The target was a bacterial sterol carrier protein.

Target sequence: MDCRTLFTEMATRFDGTAAGDWQAVFLFLIDGSNGGEFVLRIGGGVCEVTEGRTDDATTTITTSDETWLGIVDGSVNPMTAFMTGKVKVAGNMGDVMKLQDPSLFRRD

Starting nanobody binder, numbered sequentially along the chain: DVQLVESGGGLVQAGGSLRLSCAASGFTFSDDFMYWGRQAPGKGREWVSGIDPYYGYTAYASSVKGRFTISRDNAKNTLYLQMNNLKPEDTALYYCVKLNMDGTYEVNGGSEFDYWGQGTQVTVSS

A model of the two together, with the target as the first chain:
Amino acid sequence: MDCRTLFTEMATRFDGTAAGDWQAVFLFLIDGSNGGEFVLRIGGGVCEVTEGRTDDATTTITTSDETWLGIVDGSVNPMTAFMTGKVKVAGNMGDVMKLQDPSLFRRD
Amino acid sequence: DVQLVESGGGLVQAGGSLRLSCAASGFTFSDDFMYWGRQAPGKGREWVSGIDPYYGYTAYASSVKGRFTISRDNAKNTLYLQMNNLKPEDTALYYCVKLNMDGTYEVNGGSEFDYWGQGTQVTVSS
């Protein structure tokens, strides 16, 4: 499964009411044949995903396609991945922690 | 100034229990990611367990999962590690660590740039 599909689904599940006034721009750099470069823009109660790089990211997250898939499907604990160097962060760690808010993304 | 003071270490027989505490000051404890690290004699530092500040998510190294429990008390600015069913391989200097959230460089956990306490010794005899 490629990461474009994972990010698109993430954006469709976004709960703008739970996000309130939160604004953030994430650049995801995902290595591997199923990876890519993705921008996640949160603001105004919406979450928008585009493919490519940007100069205005407040936070950059770097990982592999295998690690990211494992985080999304629940087989990899994101804190363990971070603590073992499989996920790297530059920028606002507080915003990274907010991405883990259980109310932020709807579960059907 | 960030200050992290560990306590609760000691000598214990295999199968025993210890509870480590870390008194934290000099930062907003409730906003920061905290973890326990350890260093066994002749080995490098390894992470043991972490806890996020907002949602209470925890993670454990595979070697301690099911035996150790991390917790935090934001009212007391204190981090805890309950260690049960201790084994001789748990012998190490245990550190309370505050993640460096400076944001000016790429980081992962376990960085030398994190804020480490002086450590508390845990010795497990067979």

All structures and effects on binding described here were computed predictions, not measurements.

The first candidate, carrying Met101Trp in CDR3, was predicted to lose affinity relative to the starting design, which remained the template. Binder Met101 had rested against target Met93 and Met97, whereas tryptophan only grazed Met93. The backbone hydrogen bond between binder Val107 and target Val89 also disappeared, suggesting that the rigid indole fitted poorly and disturbed the loop.

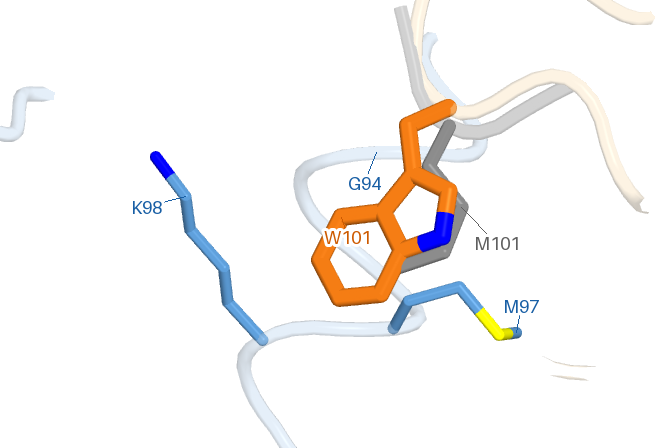
Met101Trp near target Gly94, Met97 and Lys98, with the old binder laid onto the new pose (old side chain gray, new orange, target blue). In every panel, a dashed line is a polar contact in that particular model; only those that persist from model to model count as bonds in the text.

Met101Leu rendered the binder less potent in the prediction and was dropped. Leucine made only glancing contact with target Met93, Gly94 and Met97, and the bond to target Val89 was again lost. Since neither replacement preserved the packing, methionine's slender, flexible chain probably mattered beyond its hydrophobicity.

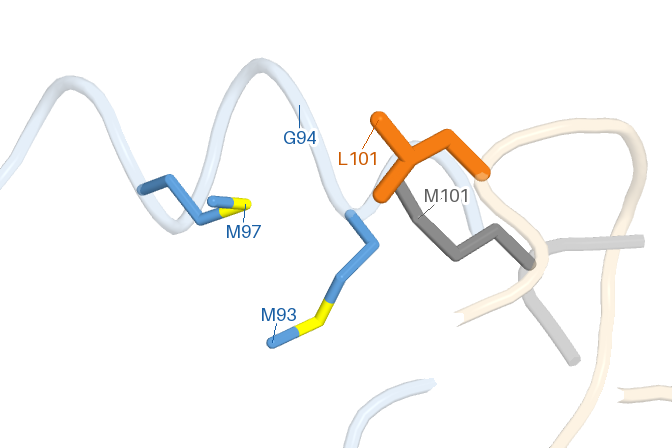
Met101Leu with target Met93, Gly94 and Met97.

For the binder carrying Gly109Ser in CDR3, modelled association was disfavored relative to the template, which was kept. Glycine had formed a backbone hydrogen bond with target Phe82, but serine made no lasting contact. The pose shifted, and the bond to target Val89 broke. A small polar side chain apparently offered nothing in exchange for glycine's interaction.

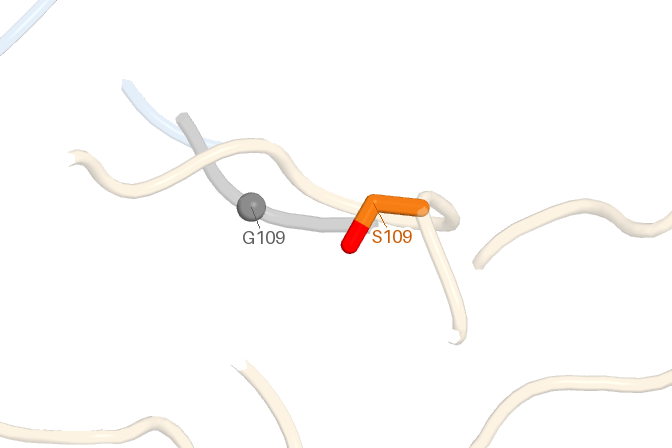
Gly109Ser, with the old binder laid onto the new pose.

Predicted binding by the Thr104Glu variant resembled that of the template, and the edit was not adopted. This CDR3 threonine had no stable target contact, and glutamate merely brushed target Ala90, consistent with a peripheral position that tolerated charge.

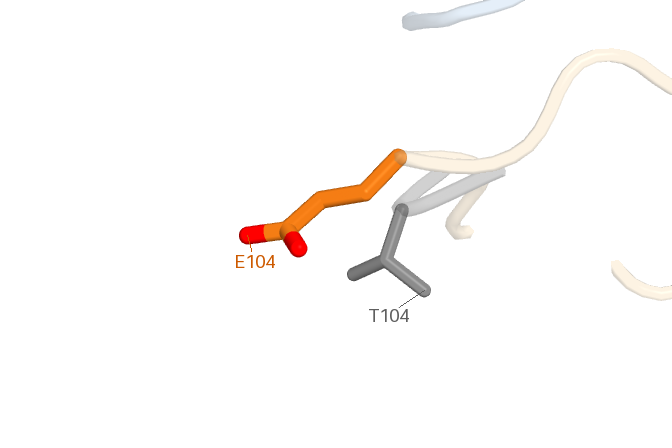
Thr104Glu, with no target residue close enough to be drawn.

Leu99Ile in CDR3 seemed to diminish predicted affinity and was set aside. Leucine had packed against target Phe82 and Met93, while isoleucine reached only Phe82. Binder Tyr105 also replaced Val107 as the backbone partner of target Val89, suggesting that branching nearer the main chain rearranged the loop.

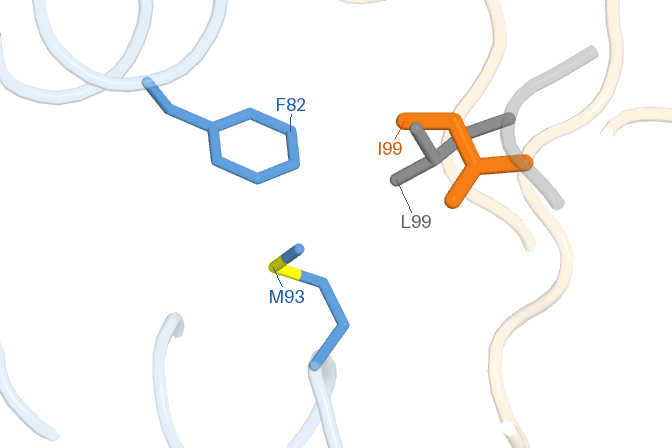
Leu99Ile with target Phe82 and Met93.

The Gly50Tyr/Tyr54Lys/Tyr55Trp/Leu99Tyr variant was predicted to lose much of its affinity and was discarded. No reliable complex emerged. In the template, CDR2 residues Gly50, Tyr54 and Tyr55 had lain by target Met79, Met97 and the Gln100–Pro102 stretch, respectively. Larger rings at positions 50, 55 and 99 may have crowded the interface, but no single edit could be blamed.

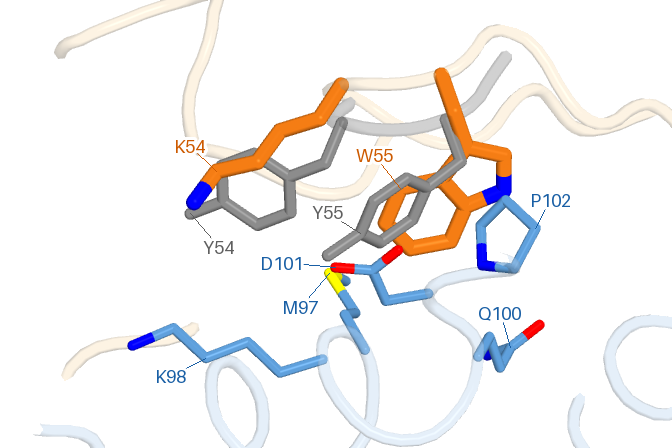
Tyr55Trp and Tyr54Lys laid onto the earlier pose, with target Met97, Lys98, Gln100, Asp101 and Pro102.

Tyr54Glu rendered the modelled binder far less potent, so the template stood. The tyrosine had leaned on target Met97, and with glutamate the binder could not be placed with confidence. A carboxylate was plausibly unwelcome beside that nonpolar side chain and the nearby target Asp101.

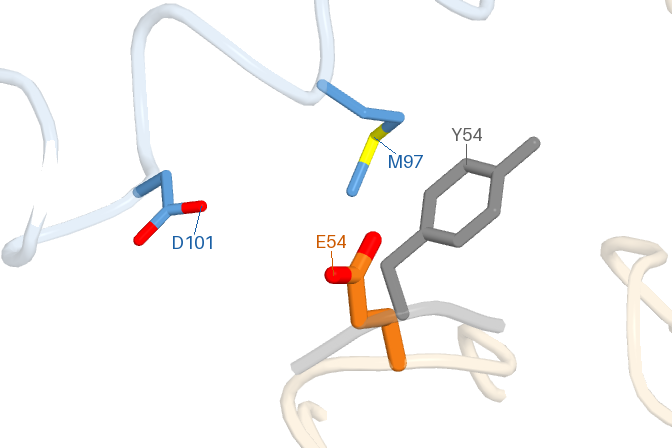
Tyr54Glu with target Met97 and Asp101.

For the binder carrying Tyr35Leu/Asp52Glu/Ala59Pro/Gly109Arg, predicted association was strongly disfavored, and the candidate was abandoned. Binder Tyr35 in CDR1 had contacted target Met83, Asp52 and Ala59 in CDR2 had bordered target Met79, and Gly109 had bonded to target Phe82. Without a dependable pose, the effects of altering these contacts could not be separated.

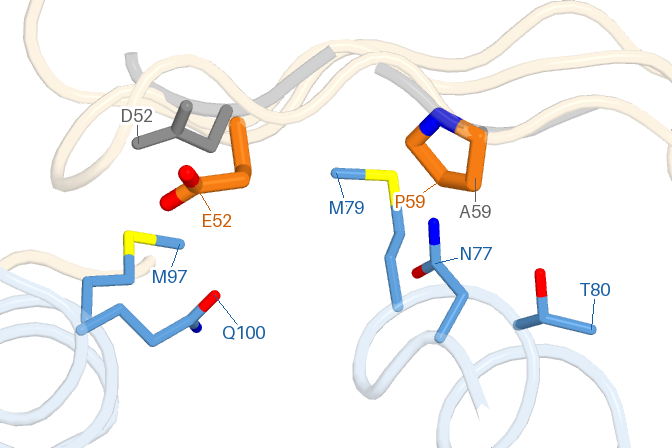
Ala59Pro and Asp52Glu laid onto the earlier pose, with target Asn77, Met79, Thr80, Met97 and Gln100.

Predicted binding by the Gly109Pro variant surpassed that of the template, and it became the new template. Proline gave up glycine's backbone hydrogen bond but settled against target Phe82 and Met83. Binder Asp52 and Ala59 also gained packing on target Met79 and Thr80, respectively. Unlike serine, the nonpolar ring apparently more than repaid the lost bond.

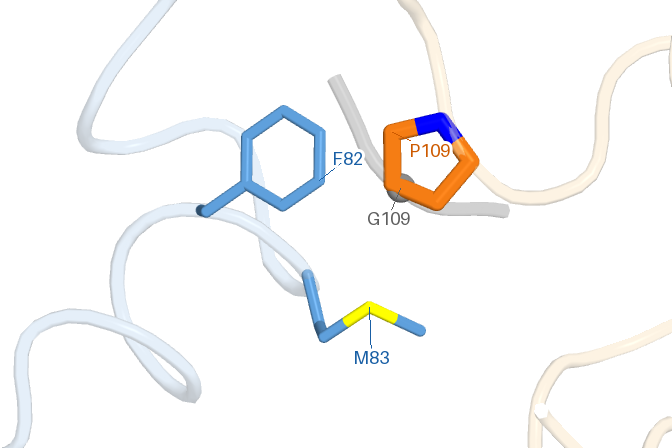
Gly109Pro with target Phe82 and Met83.

Asp52Tyr seemed to enhance computed affinity and was carried forward. Aspartate had packed only against target Met79, whereas tyrosine spanned Met79, Met97 and Gln100 and hydrogen-bonded to Gln100. Binder Phe33 in CDR1 gained contact with target Phe82 and Met93, although binder Tyr54 withdrew from Met97. An aromatic ring with a polar tip likely suited this methionine-rich surface better than a charge did.

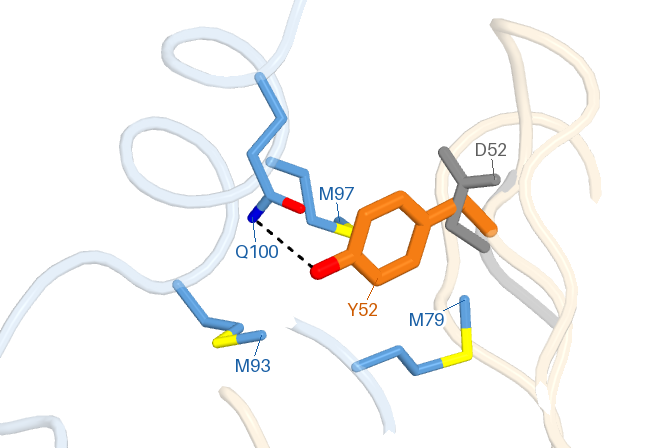
Asp52Tyr with target Met79, Met93, Met97 and Gln100.

The Asp32Ser/Thr104Glu/Asn108Lys/Glu112Asp variant was predicted to gain affinity and became the template. Of the edited residues, one in CDR1 and the rest in CDR3, only Glu104 touched the target, lightly, at Ala90 and Gly91. However, backbone hydrogen bonds appeared from binder Met101 to target Met93 and from binder Gly103 to target Gly91, suggesting a better-seated CDR3. Thr104Glu alone had been neutral on the earlier template, and no individual edit could be credited.

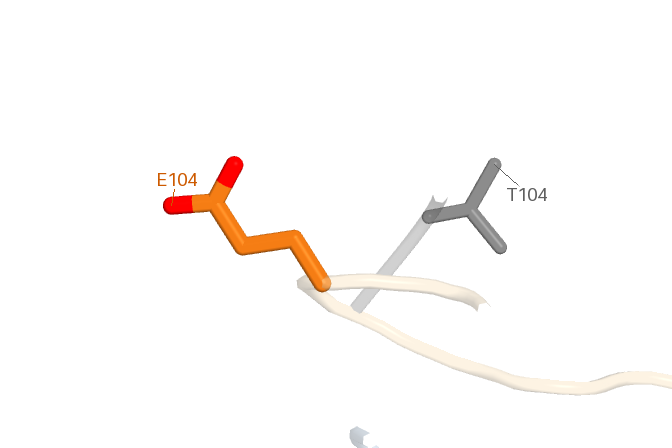
Thr104Glu in this candidate, with no target residue close enough to be drawn.

Phe33Ile/Leu99Ile/Tyr105Leu/Val107Leu rendered the binder much less potent in the prediction and was not retained. Ile33 lacked phenylalanine's contacts with target Phe82 and Met83, and binder Tyr57 in CDR2 let go of target Gln100. Binder Ile99 still met target Phe82, Leu105 remained marginal, and Leu107 kept the bond to target Val89. Removal of the central aromatic ring was a plausible cause, though it was not tested alone.

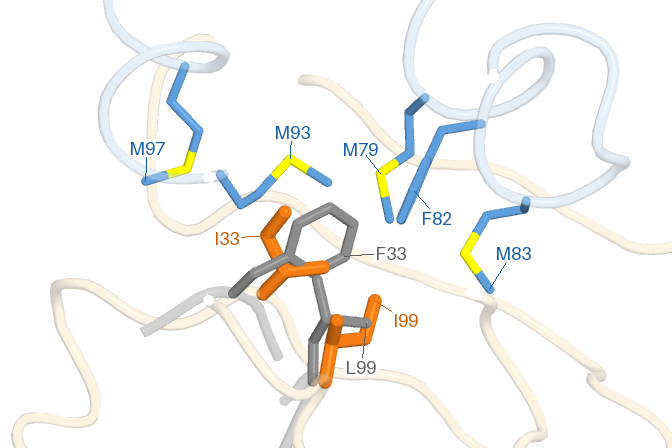
Phe33Ile and Leu99Ile with target Met79, Phe82, Met83, Met93 and Met97.

For the binder carrying Tyr35Phe/Pro53Ala/Tyr57Phe/Tyr105Arg, computed association was heavily disfavored, leaving the template unchanged. Binder Phe35 preserved contact with target Met83, and Arg105 stayed peripheral, but Ala53 lost proline's packing on target Met97. Lacking a hydroxyl, Phe57 no longer bonded to the backbone of target Gln100, and binder Tyr52 lost its bond to Gln100 too. Together, the edits appeared to loosen the hold of CDR2.

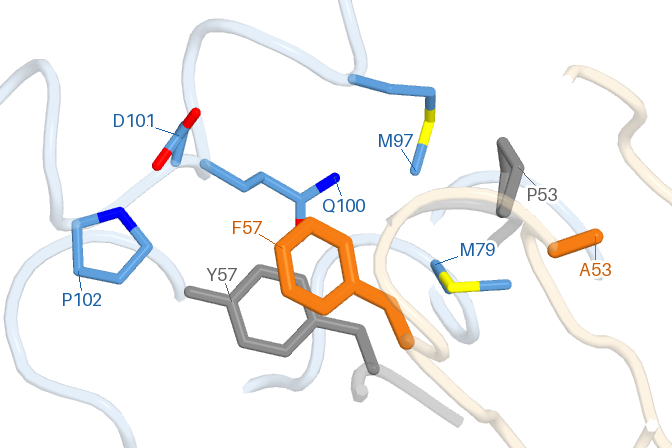
Tyr57Phe and Pro53Ala with target Met79, Met97, Gln100, Asp101 and Pro102.

Predicted binding by the Tyr52Glu/Met101Val/Glu104Arg/Pro109Leu variant trailed far behind that of the template, which was kept. Binder Glu52 still contacted target Met79 and Met97 but not Gln100. Binder Val101 and Leu109 had no persistent contacts, and Arg104 only skimmed target Val89. The pose moved, and backbone bonds to target Gly91, Met93 and Gln100 vanished, a loss too widespread to assign to one edit.

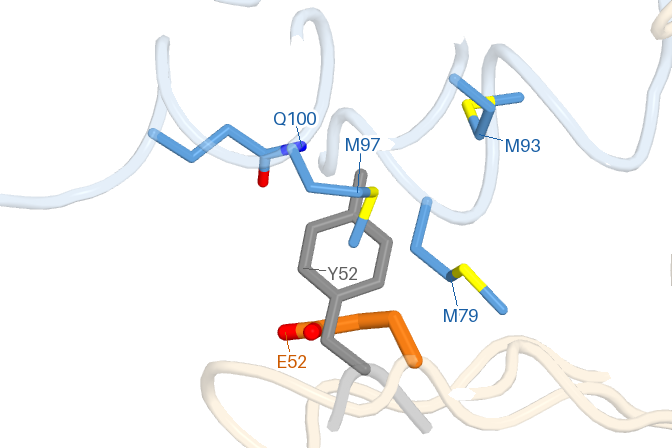
Tyr52Glu with target Met79, Met93, Met97 and Gln100.

Pro109Ile seemed to leave predicted affinity intact, and proline was retained. Isoleucine covered the same target residues, Phe82 and Met83, while binder framework residue Trp47 gained a hydrogen bond to the Met83 backbone. Nonpolar packing, more than proline's particular backbone constraint, therefore probably explained the earlier gain at this position.

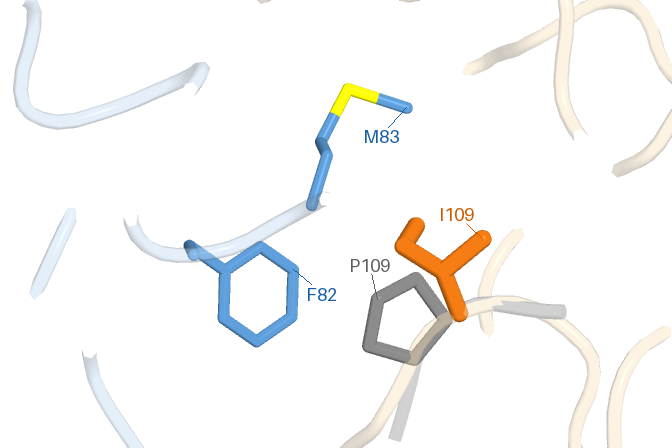
Pro109Ile with target Phe82 and Met83.

The Phe33Pro/Tyr55His/Ala59Lys/Asp102Met variant was expected to lose affinity sharply and was discarded. It yielded no trustworthy pose. The edits removed binder Phe33 from the target's methionine cluster, shrank the ring facing target Gln100–Pro102 and introduced a long, charged chain where alanine had met target Met79 and Thr80. Binder Asp102 had only brushed target Gly91 and Asn92, making it a less likely cause, though the edits were not separated.

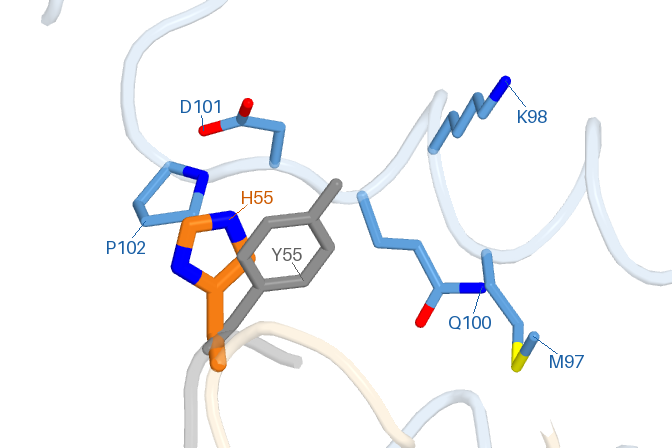
Tyr55His laid onto the earlier pose, with target Met97, Lys98, Gln100, Asp101 and Pro102.

Tyr54Ile rendered the modelled binder neither more nor less potent and was not adopted. In this template, Tyr54 only grazed target Met97, and isoleucine made no sustained contact. The ring thus appeared dispensable once Tyr52 was present. The earlier result with glutamate could have reflected its charge, the different template, or both.

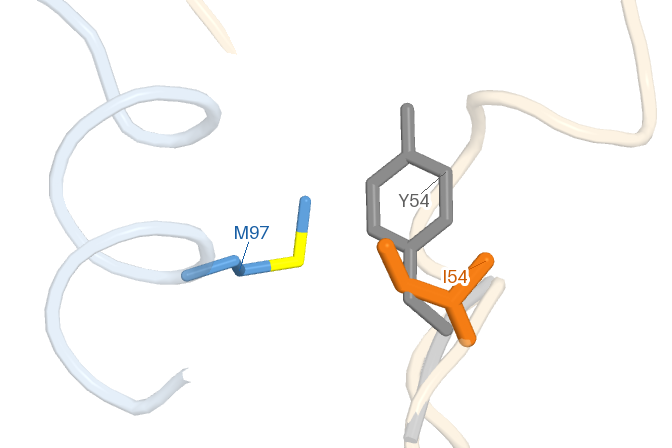
Tyr54Ile with target Met97.

For the binder carrying Gly50Arg/Tyr52Phe/Gly103Arg/Val107His, predicted association was greatly disfavored, and the template stood. No credible complex was obtained. Arginines replaced glycines adjoining target Met79 and Gly91, phenylalanine lacked the hydroxyl for bonding to target Gln100, and histidine replaced the valine paired with target Val89. Crowding and lost hydrogen bonds may both have contributed.

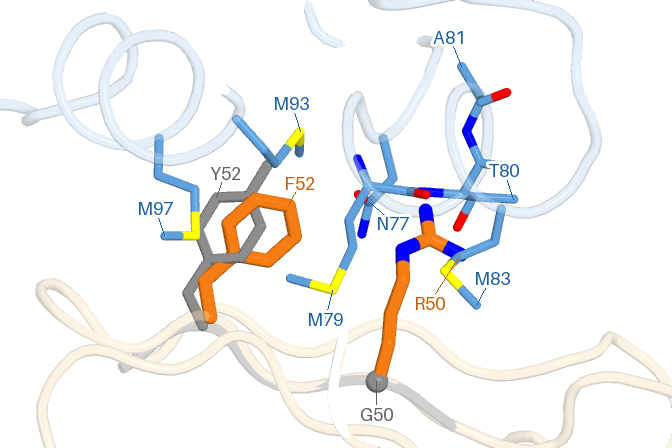
Tyr52Phe and Gly50Arg laid onto the earlier pose, with target Asn77, Met79, Thr80, Ala81, Met83, Met93 and Met97.

The best design overall combined Gly109Pro, Asp52Tyr and Asp32Ser/Thr104Glu/Asn108Lys/Glu112Asp. It had a confidently modelled interface and was predicted to bind far better than the starting nanobody.

Final sequence: DVQLVESGGGLVQAGGSLRLSCAASGFTFSDSFMYWGRQAPGKGREWVSGIYPYYGYTAYASSVKGRFTISRDNAKNTLYLQMNNLKPEDTALYYCVKLNMDGEYEVKPGSDFDYWGQGTQVTVSS

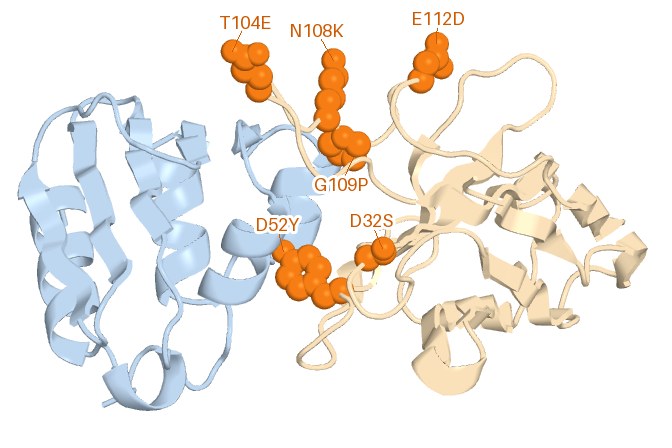
The final complex, with the target pale blue, the binder pale orange and side chains differing from the start as orange spheres.

Overall, the predictions favored well-fitted nonpolar coverage of target Met79, Phe82, Met83, Met93 and Met97. On the binder, this came from a central Phe33, supported by Tyr35, Trp47, Pro53 and Ala59, together with leucine at 99, flexible methionine at 101, and proline or isoleucine at 109. Tyrosines at binder positions 52 and 57 added hydrogen bonds to target Gln100, with Tyr55 packing alongside. Backbone bonds from binder Thr58, Met101, Gly103 and Val107 to target Asn77, Met93, Gly91 and Val89, respectively, completed the interface.

The predictions disfavored tryptophan or leucine at binder position 101, isoleucine at 99, serine at 109 and glutamate at 54, whereas glutamate at the peripheral position 104 was tolerated. Less certainly, because the edits came in groups, they argued against replacing Phe33, removing the hydroxyls at 52 and 57, or enlarging the small residues at 50, 59 and 103.